Substitutions in a minibinder against an Aureivirga ABC transporter ATPase

The target was an ABC transporter ATPase from Aureivirga, or possibly one domain of it.

Target sequence: MIVNFDQLEETSKVYIYPSKAKLFPETIEKIKEKAQEFLTDFSENECAFDIKYNRILIIAIDDETPLTVSDLDKLSMFILDLEKEFETSLLDKMNICFKQGQYLQMKEVKEFKELIKKKSVSKKTILLDNFVNSKYELDNFWEVPAEESWISHFFK

Starting minibinder: GEEERQAEVERLLEESIERADELEKEHPGFIRLKYVKNVYEEAKETGEKDPDGRAQLLMFLSNELSYAADAGGDPEIREKVKELRRIAREVLRM

The predicted pose of the binder on its target:
Amino acid sequence: MIVNFDQLEETSKVYIYPSKAKLFPETIEKIKEKAQEFLTDFSENECAFDIKYNRILIIAIDDETPLTVSDLDKLSMFILDLEKEFETSLLDKMNICFKQGQYLQMKEVKEFKELIKKKSVSKKTILLDNFVNSKYELDNFWEVPAEESWISHFFK
Amino acid sequence: GEEERQAEVERLLEESIERADELEKEHPGFIRLKYVKNVYEEAKETGEKDPDGRAQLLMFLSNELSYAADAGGDPEIREKVKELRRIAREVLRM
Repeated sequence: MIVNFDQLEETSKVYIYPSKAKLFPETIEKIKEKAQEFLTDFSENECAFDIKYNRILIIAIDDETPLTVSDLDKLSMFILDLEKEFETSLLDKMNICFKQGQYLQMKEVKEFKELIKKKSVSKKTILLDNFVNSKYELDNFWEVPAEESWISHFFK
Repeated sequence: GEEERQAEVERLLEESIERADELEKEHPGFIRLKYVKNVYEEAKETGEKDPDGRAQLLMFLSNELSYAADAGGDPEIREKVKELRRIAREVLRM
């Protein structure tokens, strides 16, 4: 059953899908339509989605009843279908996603380290921790200084 | 200092290995637990000589534990798997 994202409890599971490619407005609208259709009949659990920064698809599912392996497979297949249709990567979370001014940047580890050397980024740069897995973590720990993230060791 | 940080990282990884081993004994049909233990052992062996490699192992592991907790039907197993994930993420921030 699909609900508004803000109606979900903080214990809800979240799944983060950062697009490697920038998304055009019409692509975003098509993704929203497909997510609406998919989530309507996906589960009896309350479900929602949002697209942040015109680039990051977030799916949230209440945690009242555990999902089955079949449910998780269906979610993965939906994302794979989106990747194919819109020619982008949504499942690779190992790129470093960070804010630079008003824009999100996504860089491989090697490229991000070069930005550190050039002083274009710092330990205070806001990183998106796309491995958060609950609405509580999304609300509180998704956007963090790089020194407080999984790449904190870059700045030691 | 740095010696204390490294000692705490080592302790947490060893604790995680013990917890995964105990969980596998208690729930022998949960096949991902043996894999989880092996990844923690690899992270521990990698140590400080390859911090990028260790971080990648622990991020991958954190994601796998997240999915395992989602698919777990037994609340006790879910909570124990969530605790393993919490430790992995704690190490990542150290």

The verdicts on binding rest on predicted interfaces, so structures and outcomes alike were computed, not measured.

1. For the D70→N + A71→G variant, predicted binding deteriorated. In helix 3 of the starting template, D70 had formed a salt bridge with target K13 and a hydrogen bond to target Y15. Neutral N70 lost both and lay against target L72, while G71 gave up alanine's faint contacts. Losing the charge pair plausibly hurt, though glycine can also destabilize a helix. The template stayed.

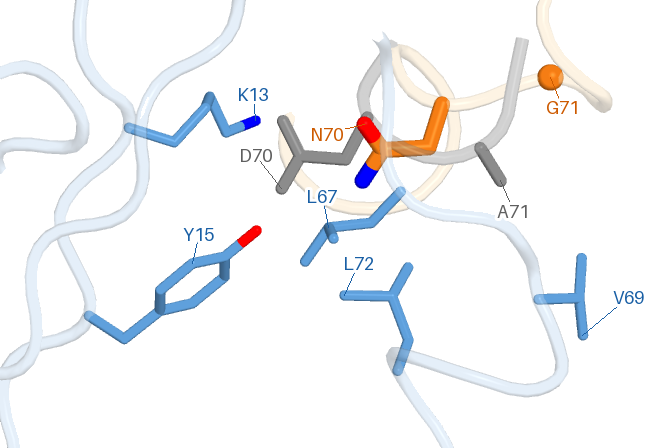
D70→N + A71→G near target K13, Y15 and L72, with old side chains gray, new ones orange and target residues blue. In every panel, a dashed line is a polar contact in that particular model; the description keeps to bonds found in a majority of the models.

2. Given Q56→A + F60→H, the binder was predicted to bind better. In helix 3, A56 kept glutamine's contact with target M94 and added target W150. F60 had made no lasting contact, whereas H60 settled against target D92, K93, M94 and F131. Binder I31 also engaged target D73, although binder R85 lost its salt bridge to target E137. A closer fit seemed to explain the gain, but neither substitution could be credited alone. This variant became the template.

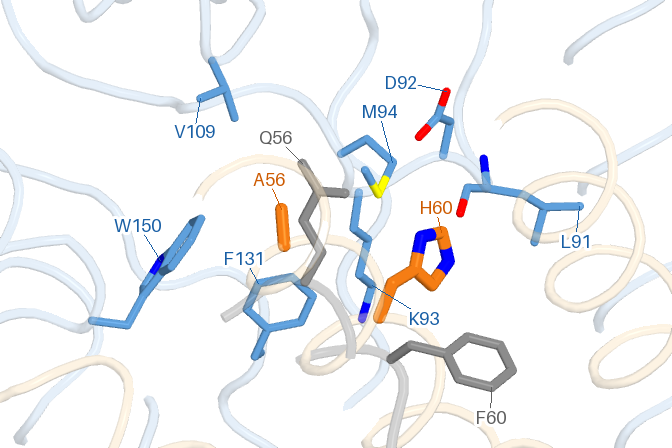
Q56→A + F60→H with target D92, K93, M94, F131 and W150.

3. When D52→L + N63→R was introduced, the modelled complex was weaker. At helix 3 position 52, leucine traded a salt bridge to target K113 and a hydrogen bond to target H153 for broader hydrophobic packing. R63 stayed against target F131, but its hydrogen bonding moved to the target's N130 backbone. The binder shifted, pulling its H27 and F30 away from contacts on the target helix bearing V69, L72 and D73. Local gains apparently did not offset these losses, and the template was kept.

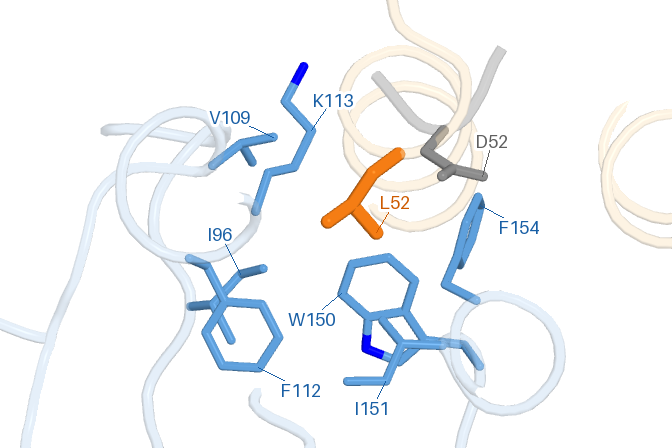
D52→L with target I96, V109, K113, W150 and F154.

4. With D50→N + A71→M, the binder ranked far below the template in predicted binding. It could not be placed reliably on the target, so only the old contacts offered clues. Loop residue D50 had paired with target K113, and A71 had nestled against target V69 and L72. Removing the charge or crowding the small helix site could each have been responsible. Neither substitution was retained.

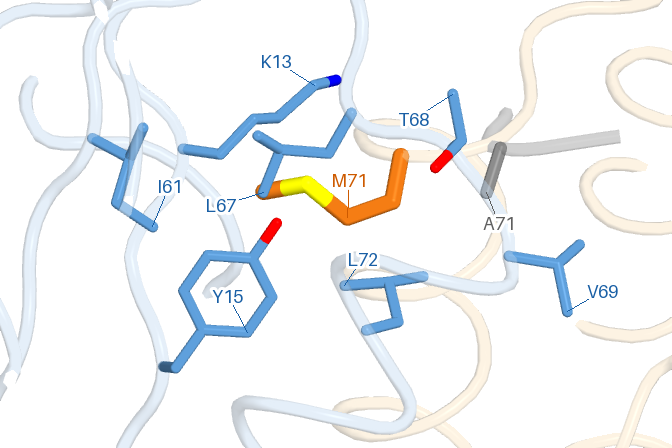
A71→M near target V69 and L72, with the variant laid onto the earlier design's pose.

5. Swapping in M59→Y + N63→L gave a much weaker predicted binder, with no dependable binding arrangement. Both helix 3 residues had rested on target F131, and N63 had also hydrogen-bonded to its backbone and to target K93. A rigid tyrosine might not fit where flexible methionine did, but this pair alone could not show which substitution mattered. The template stayed.

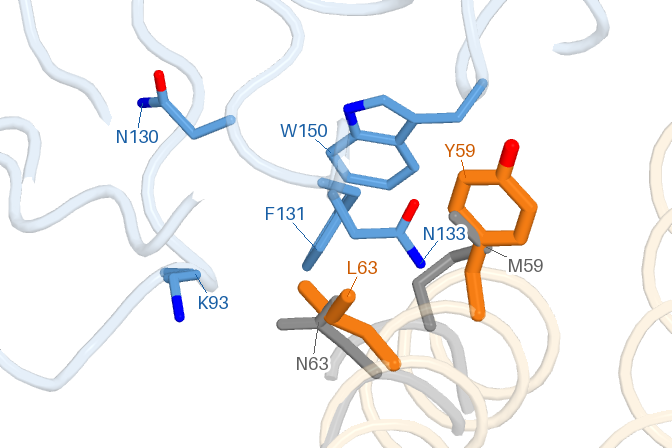
M59→Y + N63→L with target K93, F131, N133 and W150.

6. For the D52→N + R93→I variant, predicted binding deteriorated sharply, and the model settled on no convincing complex. D52 had bridged to target K113 and hydrogen-bonded to target H153, while R93 in helix 4 had made a backbone hydrogen bond to target S152. Asparagine cannot form the salt bridge, and β-branched isoleucine suits helices less well than arginine, so either might have contributed. Both were discarded.

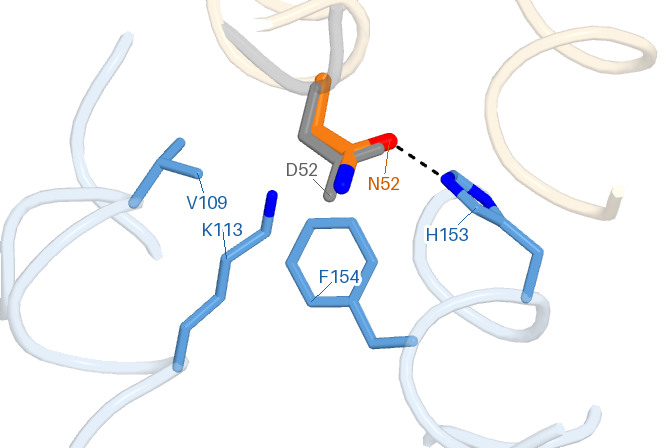
D52→N with target V109, K113, H153 and F154.

7. Given A56→S + Y67→W, the binder was expected to bind far worse, and its position became uncertain. A56 had touched target M94 and W150, a nonpolar setting that may suit serine poorly. Farther along helix 3, Y67 had packed against target Y15 and N133, hydrogen-bonding to N133 and the V14 backbone. Tryptophan is bulkier and lacks the hydroxyl that probably made those bonds. The template was unchanged.

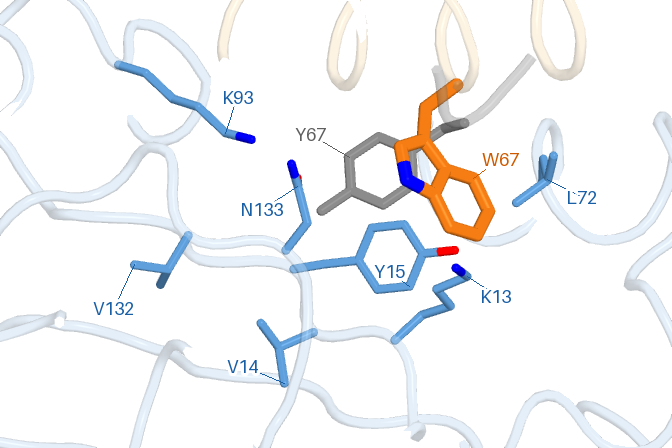
Y67→W with target V14, Y15, L72 and N133.

8. When R5→N was introduced, the modelled complex was probably weaker, though the result left some doubt. R5 had reached from helix 1 to lie against target H153, and the shorter asparagine made no consistent contact. Binder R85 regained its salt bridge to target E137, evidently without compensating. Arginine's reach may have been useful at this edge, and the template kept it.

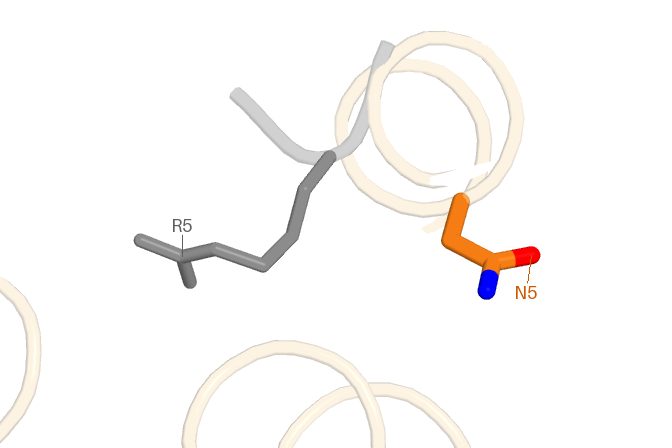
R5→N, with the old binder laid onto the new pose and no target residue close enough to draw.

9. With R32→H + R93→L, the binder ranked far below the template in predicted binding. R32 in helix 2 had lain against target L72, whereas H32 only grazed target D73. L93 lost the backbone hydrogen bond to target S152. Binder H27, F30 and I31 also lost contacts with target V69 or D73, suggesting that this flank had loosened. Both arginines were kept.

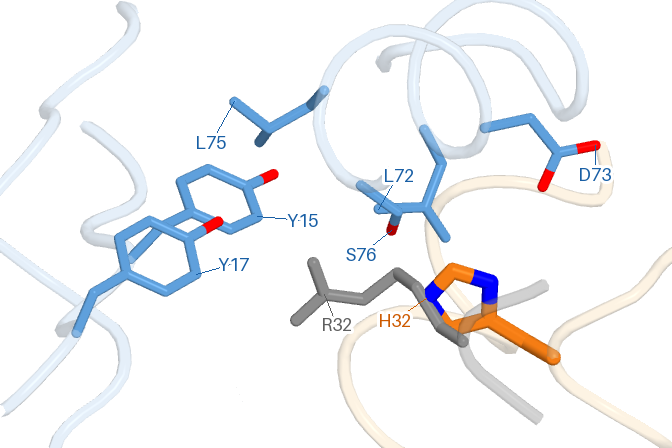
R32→H with target Y17, L72, D73 and S76.

10. Swapping in F30→Y + A71→G produced a much weaker predicted binder. Loop residue F30 had covered target V69, L72 and D73, but Y30 touched only V69. G71 merely brushed the V69 and L72 surface where alanine had packed, and binder D50 lost its salt bridge to target K113. Glycine at 71 had now appeared in two poorer variants, hinting that the methyl group mattered without proving it. The template stayed.

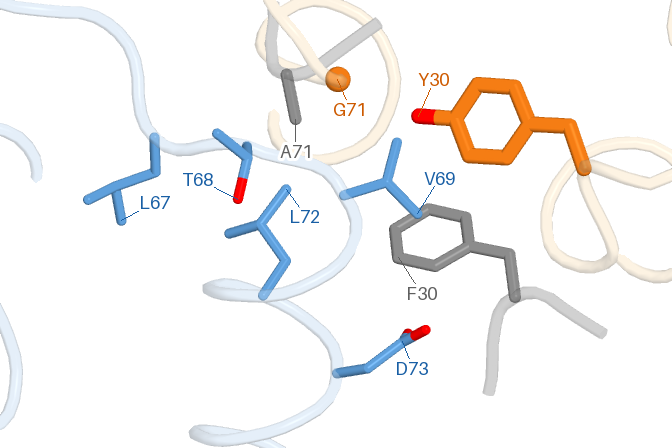
F30→Y + A71→G with target L67, V69, L72 and D73.

11. For the Y67→E + L92→Y variant, predicted binding deteriorated greatly, leaving no trustworthy model of the complex. Glutamate removed the ring that had rested on target Y15 and N133. In helix 4, L92 had packed against target W150 and made a backbone hydrogen bond to target H153, a fit that the larger tyrosine might have disturbed. Neither substitution was carried forward.

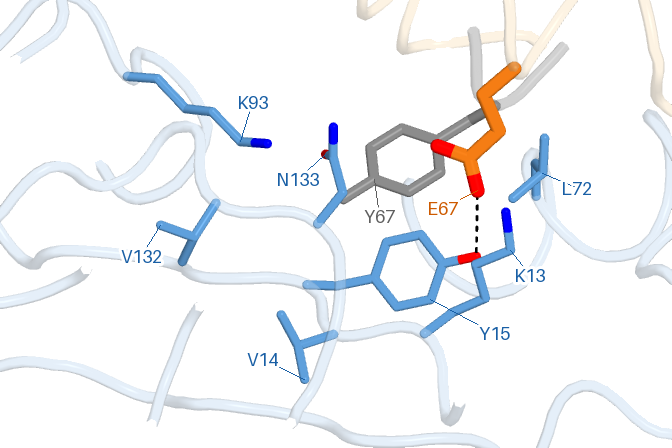
Y67→E with target K13, V14, Y15 and N133.

12. Given N63→L alone, the binder was predicted to bind far better. Leucine gave up asparagine's hydrogen bonds to target K93 and the F131 backbone and packed against both residues. Salt bridges also formed from binder E64 to target K93 and from binder R85 to target E137. An aromatic ring and a lysine's hydrocarbon stem apparently favored a nonpolar neighbor. The result also cast suspicion on M59→Y in variant 5. This variant became the template.

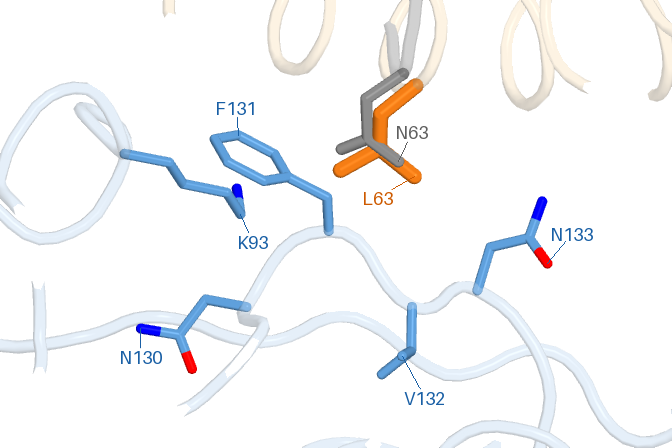
N63→L with target K93, F131 and N133.

13. When M59→Y + A68→G was introduced, the predicted complex was much weaker and had no well-defined geometry. M59 had packed against target F131 and W150, while A68 had only skimmed target L72. As in variant 5, tyrosine may have been too bulky or rigid beside these rings, although glycine could also have weakened helix 3. The template was retained.

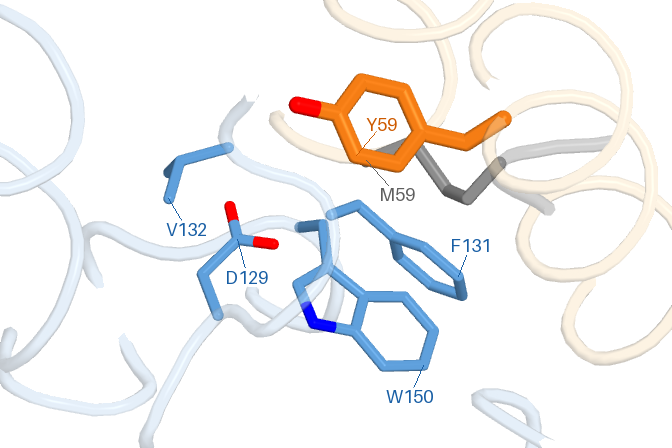
M59→Y with target D129, F131, V132 and W150.

14. With R32→N + R93→L, the binder ranked far below the template in predicted binding. N32 lost arginine's hydrogen bond to target S76, whereas L93 preserved the contact with target S149. The binder shifted, its R5 leaving target H153 and its H27 and F30 leaving target V69. Shortening residue 32 may have loosened this flank, as in variant 9, but both variants also carried R93→L. The template stayed.

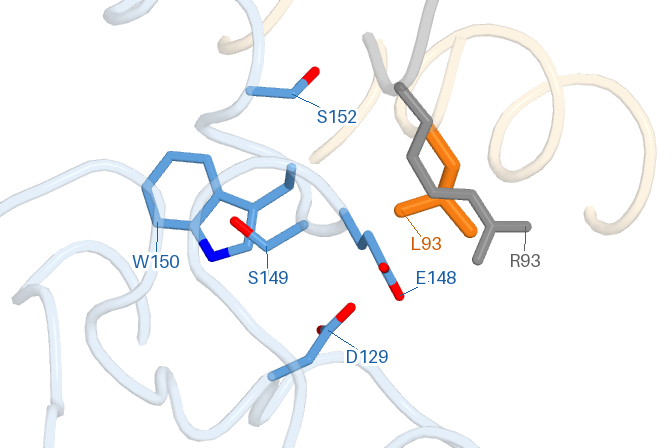
R93→L with target E148, S149, W150 and S152.

15. Swapping in R85→S + R93→Q made a much weaker predicted binder. From helix 4, R85 had hydrogen-bonded to the target's F131 backbone, packed on target N133 and paired with target E137. Serine did none of this, and Q93 left target S149. Hydrogen bonds from binder Y35 and S66 also disappeared. These shorter, neutral side chains probably could not span the gap, and both were dropped.

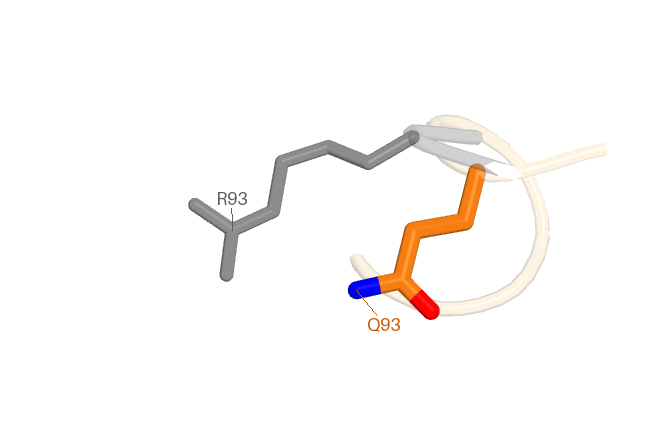
R93→Q, with the old binder laid onto the new pose and no target residue close enough to draw.

16. For the F30→L + K49→L variant, predicted binding improved. Both positions lay in loops. L30 kept only target V69 among phenylalanine's partners, and residue 49 had no stable target contact before or after. Binder Y67 gained packing against target L72, perhaps helped by the smaller residue 30. The contacts did not clearly explain the gain, since Y30 had also touched only V69. This variant became the template.

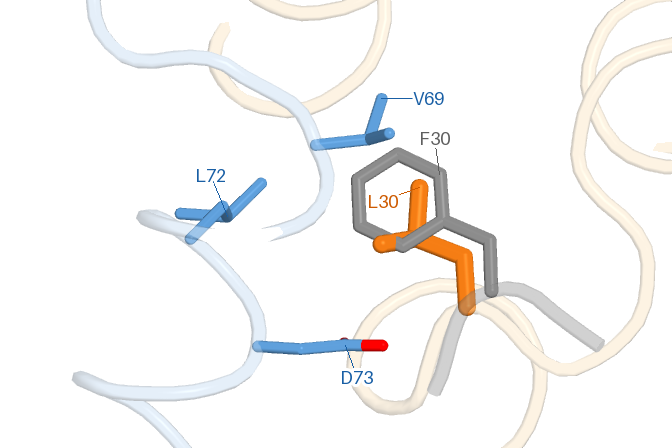
F30→L with target V69, L72 and D73.

17. Given L63→H + R85→Q, the binder was expected to bind far worse. H63 hydrogen-bonded to target K93, N133 and the F131 backbone, but of leucine's packing partners it kept only F131. Q85 lost all of arginine's contacts, while binder Y67 left target L72 and binder R93 left target S149. The added hydrogen bonds apparently could not make up for these losses. The template stayed.

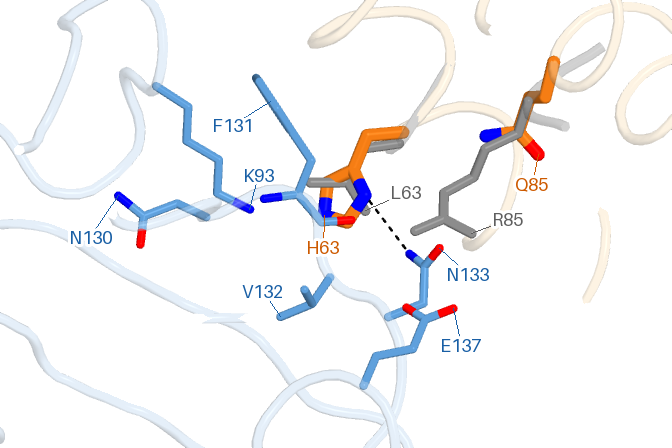
L63→H + R85→Q with target K93, F131, N133 and E137.

The best design overall was variant 16, carrying F30→L + K49→L + Q56→A + F60→H + N63→L. Its interface was modelled with confidence, and its predicted binding was far better than that of the starting design.

Final sequence: GEEERQAEVERLLEESIERADELEKEHPGLIRLKYVKNVYEEAKETGELDPDGRAALLMHLSLELSYAADAGGDPEIREKVKELRRIAREVLRM

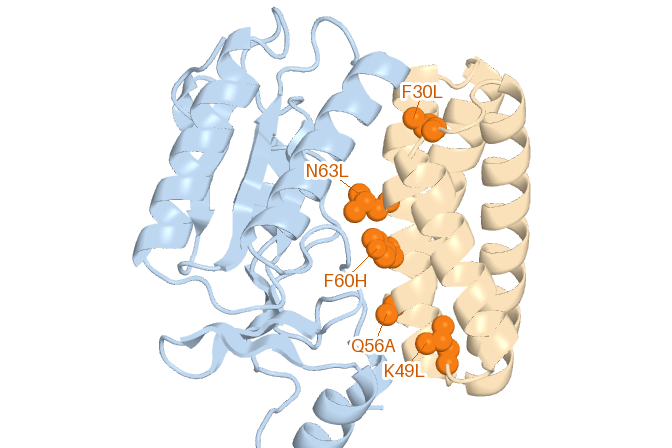
The final complex, with the target pale blue, the binder pale orange and side chains that differ from the start as orange spheres.

The predictions favored a closely fitted helix 3 against target K93, M94, F131 and W150. The clearest preference was for nonpolar leucine at binder position 63, supported by an isolated substitution. Around it, the best design used small A56, flexible M59, and H60, which both packed and hydrogen-bonded to the target backbone. Binder Y67 supplied a ring and hydroxyl near target V14, Y15 and N133, while compact A71 and aliphatic L30 met target V69, and L92 met target W150.

Around this core, the predictions favored acidic binder residues facing target lysines: D50 and D52 for K113, E64 for K93, and D70 for K13. They also favored long arginines on the binder, with R85 reaching target F131 and E137, R32 reaching target S76, R93 beside target S149 and, less certainly, R5 against target H153.

The changes to avoid, as far as the predictions went, were neutralizing D50, D52 or D70, shortening those arginines, replacing Y67, putting a polar residue at 63, adding bulk at 59, 71 or 92, and placing glycine at 68 or 71. Most of these warnings came from paired substitutions, so the blame on any single position remained an inference.